# Designing a minibinder against CD22

How can a small protein cover greasy side chains, satisfy exposed backbone groups and accommodate acidic neighbors all at once? That is the problem posed by this site on the B-cell receptor CD22 from spiny-rayed fishes (Acanthomorphata). All structures and binding outcomes here are computed predictions, with no measurements behind them.

Target sequence, possibly a single domain: MYLSTDAPKTPSVSVSPSGEIAEGSSVTLSCSSDANPAAKYTWFKEHEDSVGESGQNYTITNFTSELGGHYYCQAHNAIGRHNSTLLFIDVTEERGLPENPVASEEGQIPGRR

Starting binder, 63 residues: SSYVFVLVGVRVIRTYRDEDGRYVAEFEAIDLNGRRELMRIRSYDRERIEEARRRLEELERSQ

Predicted starting complex, target first:
């Protein structure tokens, strides 16, 4: 029988609800990690000084493009801490839009050069 | 209508203007399940697309 302690492993992250999420709805980010003692969790948005939300779940209400950016969670215990991968979250109108712009091929946008 | 997406990886391809005159950021995306797909963000607001591109490039560098 062995007792061991360790810093949290790289956290796993997930997003709910599954499937299509309309702009303006709530998005819940979830975080978990193997750790002994059990981890506590804090969510961060990159480049903001605001404190992260405490807990495994972070719900972003009314997600619009102004809330877009990079998010990550940190799992921590008395032994150490470990950040999740960086998540980029934003909105798009991609559903049903044309894939081939008429004059696309690299920099065919007038006035951009 | 617009939809929320979440990426863990990206490769920025280009920005261009589409047939309707919107600015477009085009990129390869890697979602939380590791699936790869081509994605685009479109807006009439140039600054919106330039900011999105900068954030995508930041994610690309963080890989």
């Amino acid at each position: 029988m062995y007792l061991s302690t360790d810093a949290p492993k790289t956290p796993s992250v997930s997003v709910s609800p599954s499937g299509e999420i309309a702009e303006g709805s709530s998005v819940t980010l979830s975080c978990s990690s193997d750790a002994n003692p059990a981890a506590k969790y804090t969510w961060f948005k990159e480049h903001e000084d605001s404190v992260g939300e405490s807990g495994q779940n972070y719900t972003i209400t009314n997600f619009t493009s102004e809330l877009g950016g990079h998010y990550y969670c940190q799992a921590h215990n008395a032994i150490g801490r470990h950040n999740s991968t960086l998540l980029f979250i934003d909105v798009t109108e991609e559903r049903g839009l044309p894939e081939n712009p008429v004059a696309s091929e690299e920099g065919q946008i007038p006035g951009r050069r | 209508s617009s939809y929320v997406f979440v990426l863990v990886g990206v490769r920025v391809i280009r920005t261009y203007r589409d047939e309707d005159g919107r600015y477009v950021a085009e990129f390869e995306a890697i979602d939380l399940n590791g699936r790869r797909e081509l994605m685009r963000i479109r807006s009439y607001d140039r600054e919106r697309i330039e900011e999105a591109r900068r954030r995508l490039e930041e994610l690309e560098r963080s890989q």

The binder's first strand forms backbone hydrogen bonds with target Ile21, Phe88, Asp90 and Thr92, while its helix lies against target His70, Leu86 and Phe88. Each step alters the working design, meaning the best so far, and is compared with it.

## Step 1

What does L7Q/L59F do to the starting design?

Prediction: The pair is predicted to boost binding. In the binder's helix, Leu59 touches only target Leu86, whereas Phe59 also reaches His70, Leu87 and Phe88. On the first strand, Gln7 keeps the backbone hydrogen bond to target Phe88 but gives up leucine's packing there. The broad aromatic ring plausibly covers this largely nonpolar patch better, although neither change is tested alone. Both enter the working design.

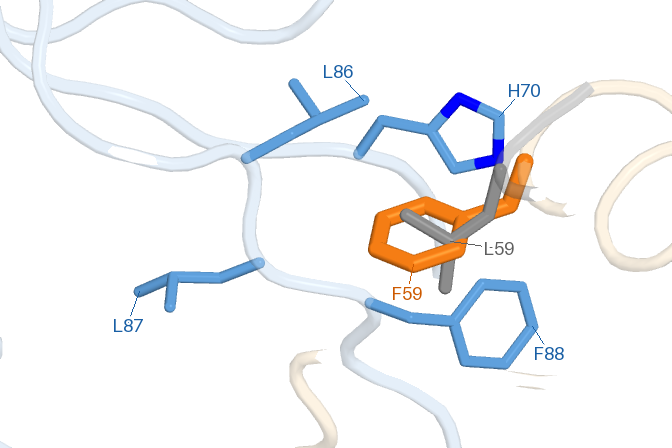
L59F is shown with the old side chain in gray, the new in orange, and target His70, Leu86, Leu87 and Phe88 in blue. Here and below, any dashes link polar atoms that lie close in one sampled model; only those that persist from model to model count as bonds in the text.

## Step 2

How does Y23N, on the binder's second strand, fare?

Prediction: It is predicted to be harmless, with no gain. Binder Tyr23 rests against target Ile109, while the smaller, polar asparagine finds no lasting partner. That packing seems to contribute little. The working design keeps tyrosine.

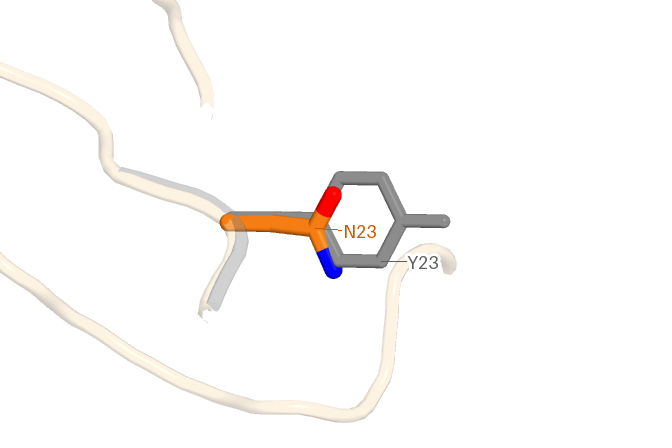
Y23N is shown with the old binder laid onto the new pose and no target residue close enough to draw.

## Step 3

What follows from E28L, also on the second strand?

Prediction: Predicted affinity rises. Binder Glu28 has no stable contact, but Leu28 lies against target Glu99, and the pose shifts. The binder's third strand now engages a target loop: Arg36 forms a salt bridge with target Glu99, Glu37 meets target Gly96, and Leu38 pairs its backbone with target Leu97. Contacts with target Ile109 are among those lost.

Removing a negative charge may let this acidic loop approach. E28L is carried forward.

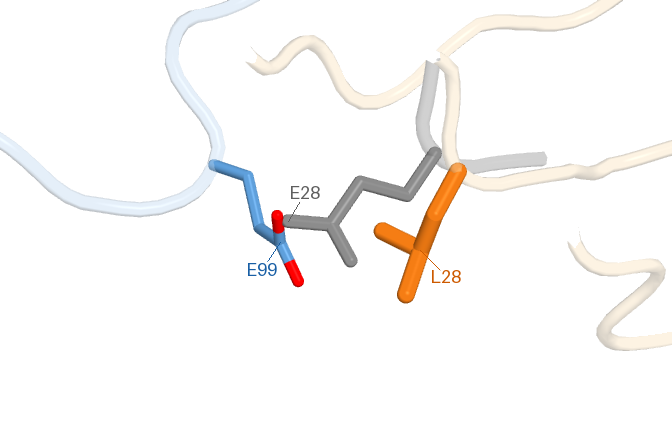
E28L is shown beside target Glu99.

## Step 4

What is the effect of F5V, on the first strand?

Prediction: Predicted affinity is about the same. Binder Phe5 lies across target Phe88, Asp90, Val91 and Thr92. Valine retains only the Thr92 packing and the backbone bond to Asp90. The pose shifts, sacrificing third-strand contacts while binder Gln7 and Val10 settle against target Phe88, so gains may offset losses. Phe5 stays.

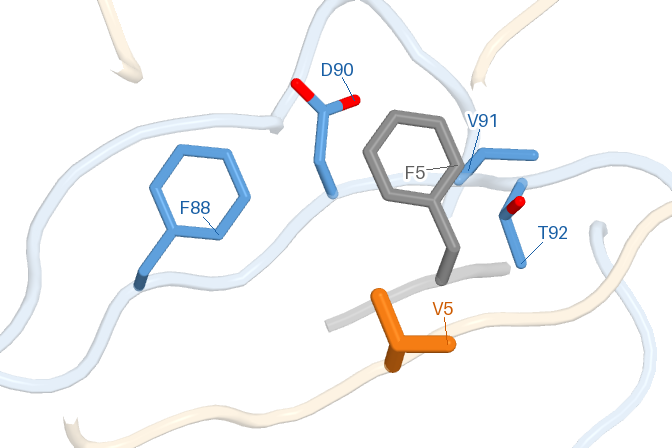
F5V is shown with target Phe88, Asp90, Val91 and Thr92.

## Step 5

And what about F5M at the same position?

Prediction: This change is predicted to be harmless. Methionine preserves the backbone bond and touches target Asp90 and Thr92, though not Phe88 or Val91. Binder Gln7 and Val10 again pick up target Phe88. An aromatic ring appears dispensable here, but the working design is unchanged.

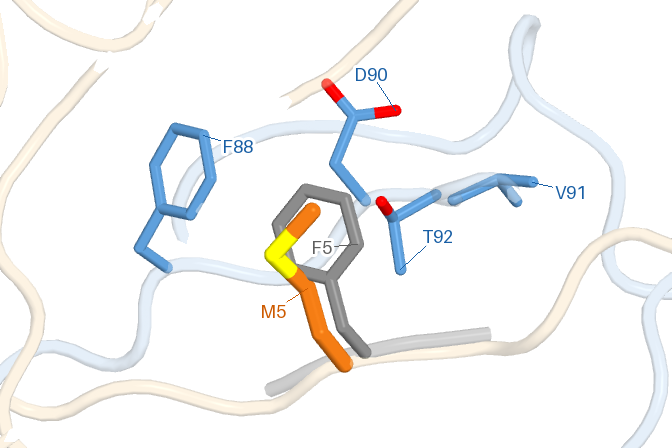
F5M is shown against target Phe88, Asp90, Val91 and Thr92.

## Step 6

How does V4I/R36N compare with the working design?

Prediction: It is expected to be a weaker binder. Binder Val4 sits among target Ile21, Val27 and Phe63, and isoleucine adds Ala22 and Glu23 to those contacts. On the third strand, Asn36 loses arginine's salt bridge, packing and backbone bond with target Glu99. Either crowding at position 4 or the lost arginine could be responsible, and the pair is dropped.

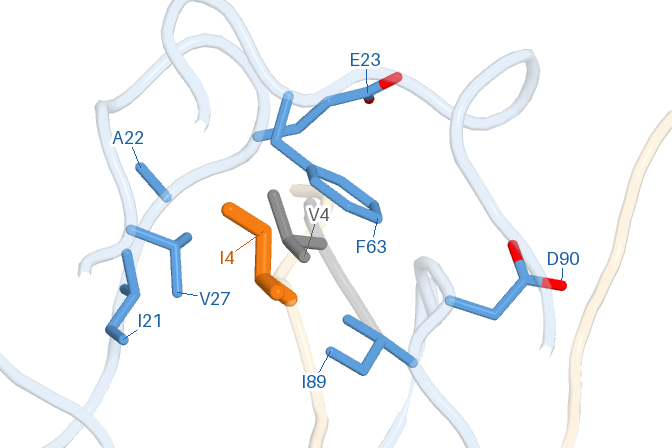
V4I is shown amid target residues including Ile21, Ala22, Glu23, Val27 and Phe63.

## Step 7

What happens with L32K/R42W?

Prediction: The pair is predicted to be very harmful. In the working design, loop residue Leu32 touches target Val15, and third-strand Arg42 forms a salt bridge with target Glu94. The variant cannot be placed reliably, so its contacts are unknown. Putting a charge beside a nonpolar partner and removing one beside an acid could both be costly. Neither change is kept.

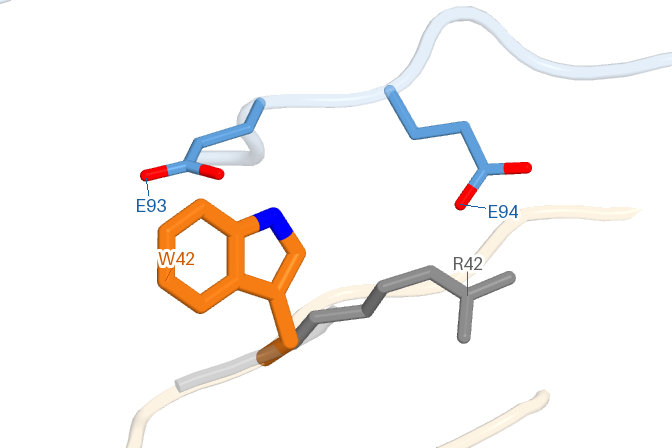
R42W is shown near target Glu93 and Glu94, with the variant laid onto the earlier design's pose.

## Step 8

What does E37V do on the third strand?

Prediction: Predicted affinity falls sharply. Binder Glu37 rests on target Gly96, whereas valine only grazes Gly96 and Leu97. A short, branched side chain may fit this loop poorly, but so modest a contact difference does not explain the size of the loss. Glu37 remains.

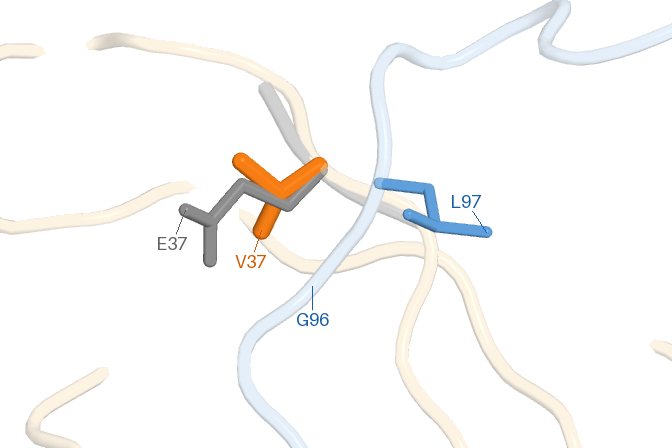
E37V is shown near target Gly96 and Leu97, with the old binder laid onto the new pose.

## Step 9

Where does Q7L/R36K leave the design?

Prediction: It is about level by the score. Binder Leu7 regains its packing against target Phe88 and keeps the backbone bond. Lys36, although still positive, fails to hold target Glu99, and neighboring contacts with target Gly96 and Leu97 disappear. The effects may cancel, or both may be small. The pair is not adopted.

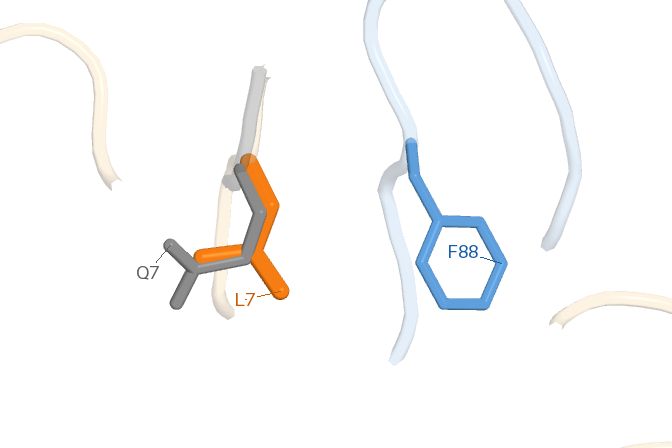
Q7L is shown beside target Phe88.

## Step 10

How does R48K, in the binder's helix, turn out?

Prediction: It is predicted to diminish binding greatly. Binder Arg48 touches target Ser65, forms a salt bridge with Asp90 and donates a hydrogen bond to the Val91 backbone. Lysine sustains none of these, and third-strand links to target Leu97 and Glu99 also go. Charge alone seems insufficient, probably because arginine's flat guanidinium group can engage several partners at once. Arg48 is retained.

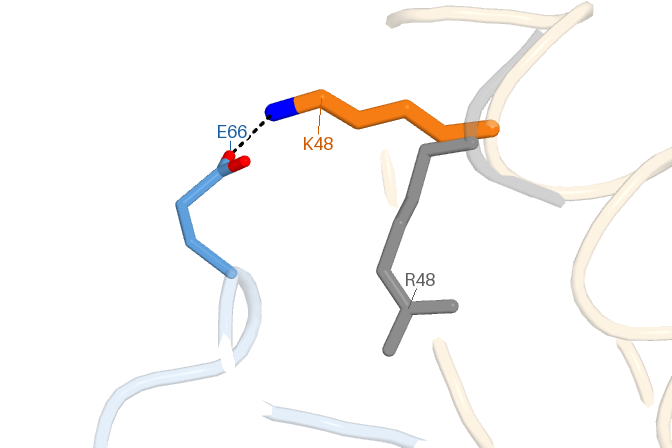
R48K is shown near target Glu66, with the old binder laid onto the new pose.

## Step 11

What comes of V6Y/M39N?

Prediction: The variant is far inferior by the score. On the first strand, Val6 nestles among target Val15, Leu87 and Ile89, while third-strand Met39 merely brushes target Thr92 and Gly96. No dependable pose emerges for the variant. Tyrosine may be too large for that nonpolar cluster, though an effect of Asn39 cannot be excluded. Both changes are discarded.

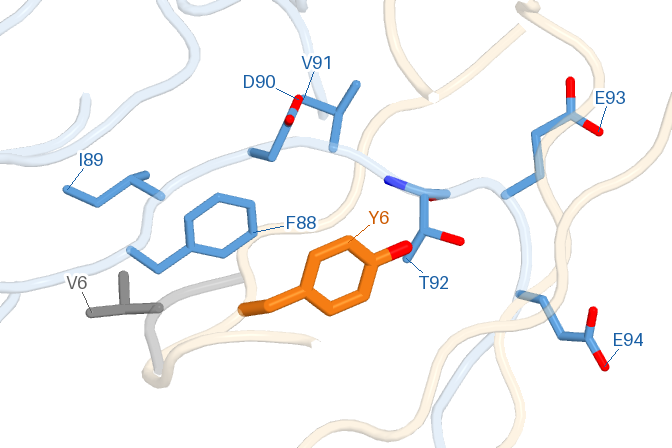
V6Y is shown with the target stretch from Phe88 to Glu94, the variant laid onto the earlier design's pose.

## Step 12

What is the result of I41L/R42K, on the third strand?

Prediction: This is expected to be a much weaker binder. Binder Ile41 hardly reaches target Val91 and Thr92, while leucine makes firmer contact with Thr92. Lys42 preserves arginine's salt bridge to target Glu94. Binder Arg55 loses a hydrogen bond to the target Ser65 backbone, but the contacts offer no clear reason for so large a decline. The working design stands.

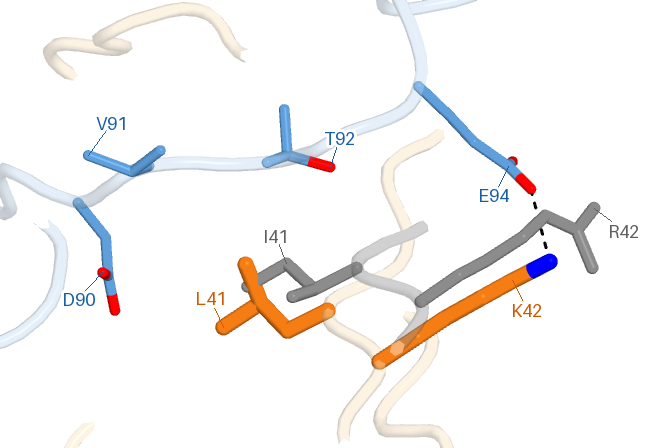
I41L/R42K is shown with target Asp90, Val91, Thr92 and Glu94.

## Step 13

How does I41Q fare by itself?

Prediction: It is predicted to be harmful. In place of isoleucine's glancing contacts, glutamine forms hydrogen bonds with target Asp90 and the Val91 backbone. However, binder Arg36 loses its salt bridge to target Glu99, and binder Leu38 its backbone bond to target Leu97. Isoleucine, whose branching favors strands, may help keep this segment in shape. It stays in the working design.

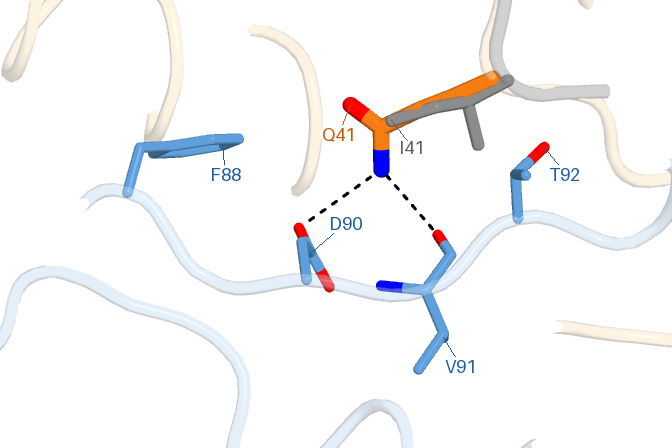
I41Q is shown with target Phe88, Asp90, Val91 and Thr92, the old binder laid onto the new pose.

## Step 14

What happens when F5W/F59P alters both the first strand and the helix?

Prediction: Predicted affinity falls steeply. Both phenylalanines touch target Phe88 and its neighbors, and with both replaced the pose is too uncertain to assign contacts. Proline tends to disrupt helices and lacks phenylalanine's reach, while tryptophan adds bulk to the paired strand. Their shares of the loss cannot be separated, and neither is kept.

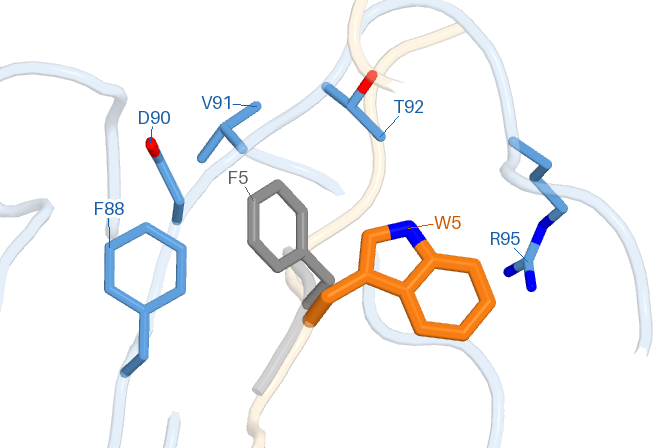
F5W is shown with target Phe88, Asp90, Val91, Thr92 and Arg95.

## Step 15

What does S1D/R22T do?

Prediction: The pair is predicted to be harmless. At the binder's amino terminus, aspartate skims target Thr92 and Glu93 just as serine does. On the second strand, Thr22 loses arginine's faint contact with target Glu93. Both positions appear peripheral, and the working design is left as it is.

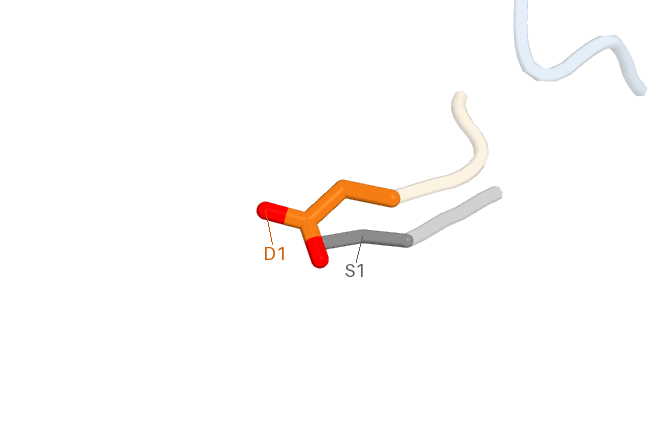
S1D is shown with no target residue near enough to draw.

## Step 16

How does the design respond to F5Y/L32V?

Prediction: The pair is predicted to diminish binding. Binder Tyr5 keeps the backbone bond to target Asp90 and packs against Thr92 and Arg95, leaving Phe88 and Val91. Binder Val32 still touches target Val15. The pose shifts, breaking the hydrogen bond from Ser2 to target Glu23 and the salt bridge from Arg36 to target Glu99. The added hydroxyl or the shorter loop side chain could drive this rearrangement. The pair is set aside.

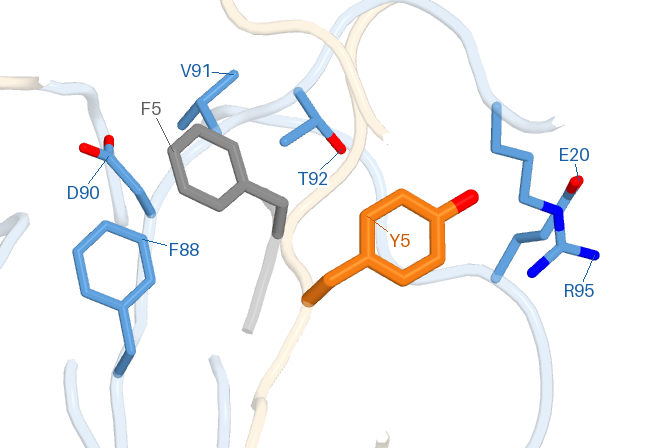
F5Y is shown with target Glu20, Phe88, Asp90, Val91, Thr92 and Arg95.

## Step 17

What is the effect of Y3F, on the first strand?

Prediction: Predicted affinity holds roughly steady. Binder Phe3 retains tyrosine's packing with target Glu20 and its backbone bond to Thr92, and adds packing against Thr92, Glu94 and Arg95. The hydroxyl seems unnecessary, yet the extra contacts bring no evident advantage. Tyr3 stays.

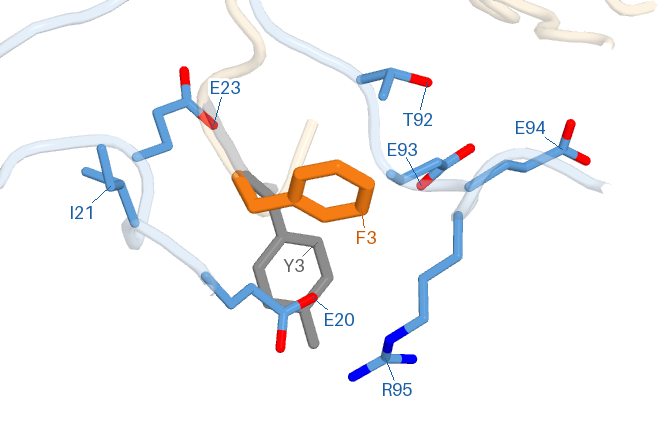
Y3F is shown among target residues including Glu20, Thr92, Glu94 and Arg95.

## Step 18

What does S1K do at the amino terminus?

Prediction: It is expected to bind about equally well. Like serine, lysine only brushes target Thr92 and Glu93, forming no salt bridge. A loosely held chain end may explain why neither charge tried here has an apparent effect. The change is not taken up.

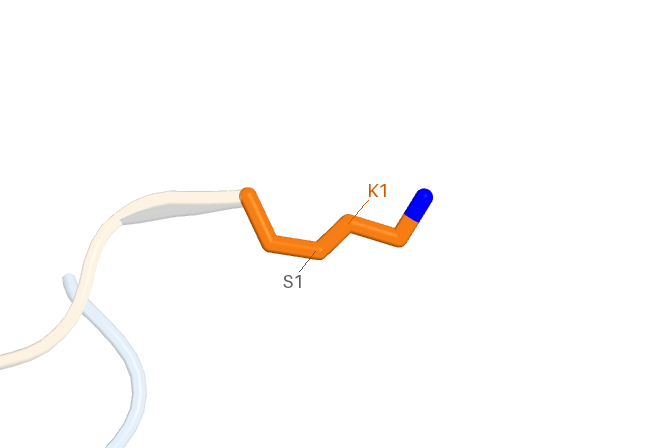
S1K is shown without target residues, since none lies close enough.

## The resulting design

The best design overall comes from step 3 and carries L7Q/E28L/L59F. It is expected to be a far stronger binder than the start, and its interface is modelled with confidence.

Final sequence: SSYVFVQVGVRVIRTYRDEDGRYVAEFLAIDLNGRRELMRIRSYDRERIEEARRRLEEFERSQ

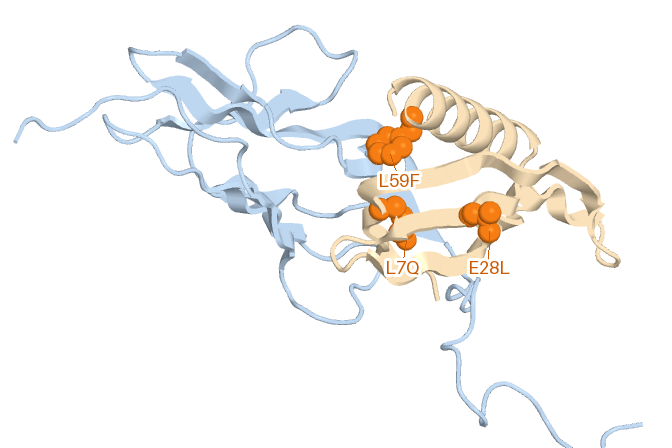
The whole final complex shows the target in pale blue, the binder in pale orange, and side chains that differ from the start as orange spheres.

## What this target wants from a binder

The predictions favor a first strand that pairs its backbone with the target and offers compact nonpolar side chains: Val4 toward target Ile21, Val27 and Phe63, and Val6 toward target Val15, Leu87 and Ile89. Binder position 5 accepts phenylalanine, methionine or valine, and positions 1, 3, 22 and 23 tolerate the changes tried.

In the helix, they favor arginine at 48 for target Asp90 and Val91, with binder Arg55 also reaching that acid. Binder Leu56 and Phe59 cover target Phe88, although the gain with Phe59 is seen only alongside Gln7.

Toward the target's acidic loop, they favor uncharged Leu28 and a third strand bearing Glu37, Ile41 and arginines at 36, 40 and 42, which pair with target Glu99 and Glu94.

They argue against glutamate at binder position 28, valine at 37, glutamine at 41 and lysine at 48. Extra bulk at 4 or 6, tyrosine or tryptophan at 5, charge at 32, replacement of Arg42 and proline at 59 are also suspect, but only on the evidence of paired changes. Neither conserving a charge nor adding a hydrogen bond guarantees that predicted affinity is preserved.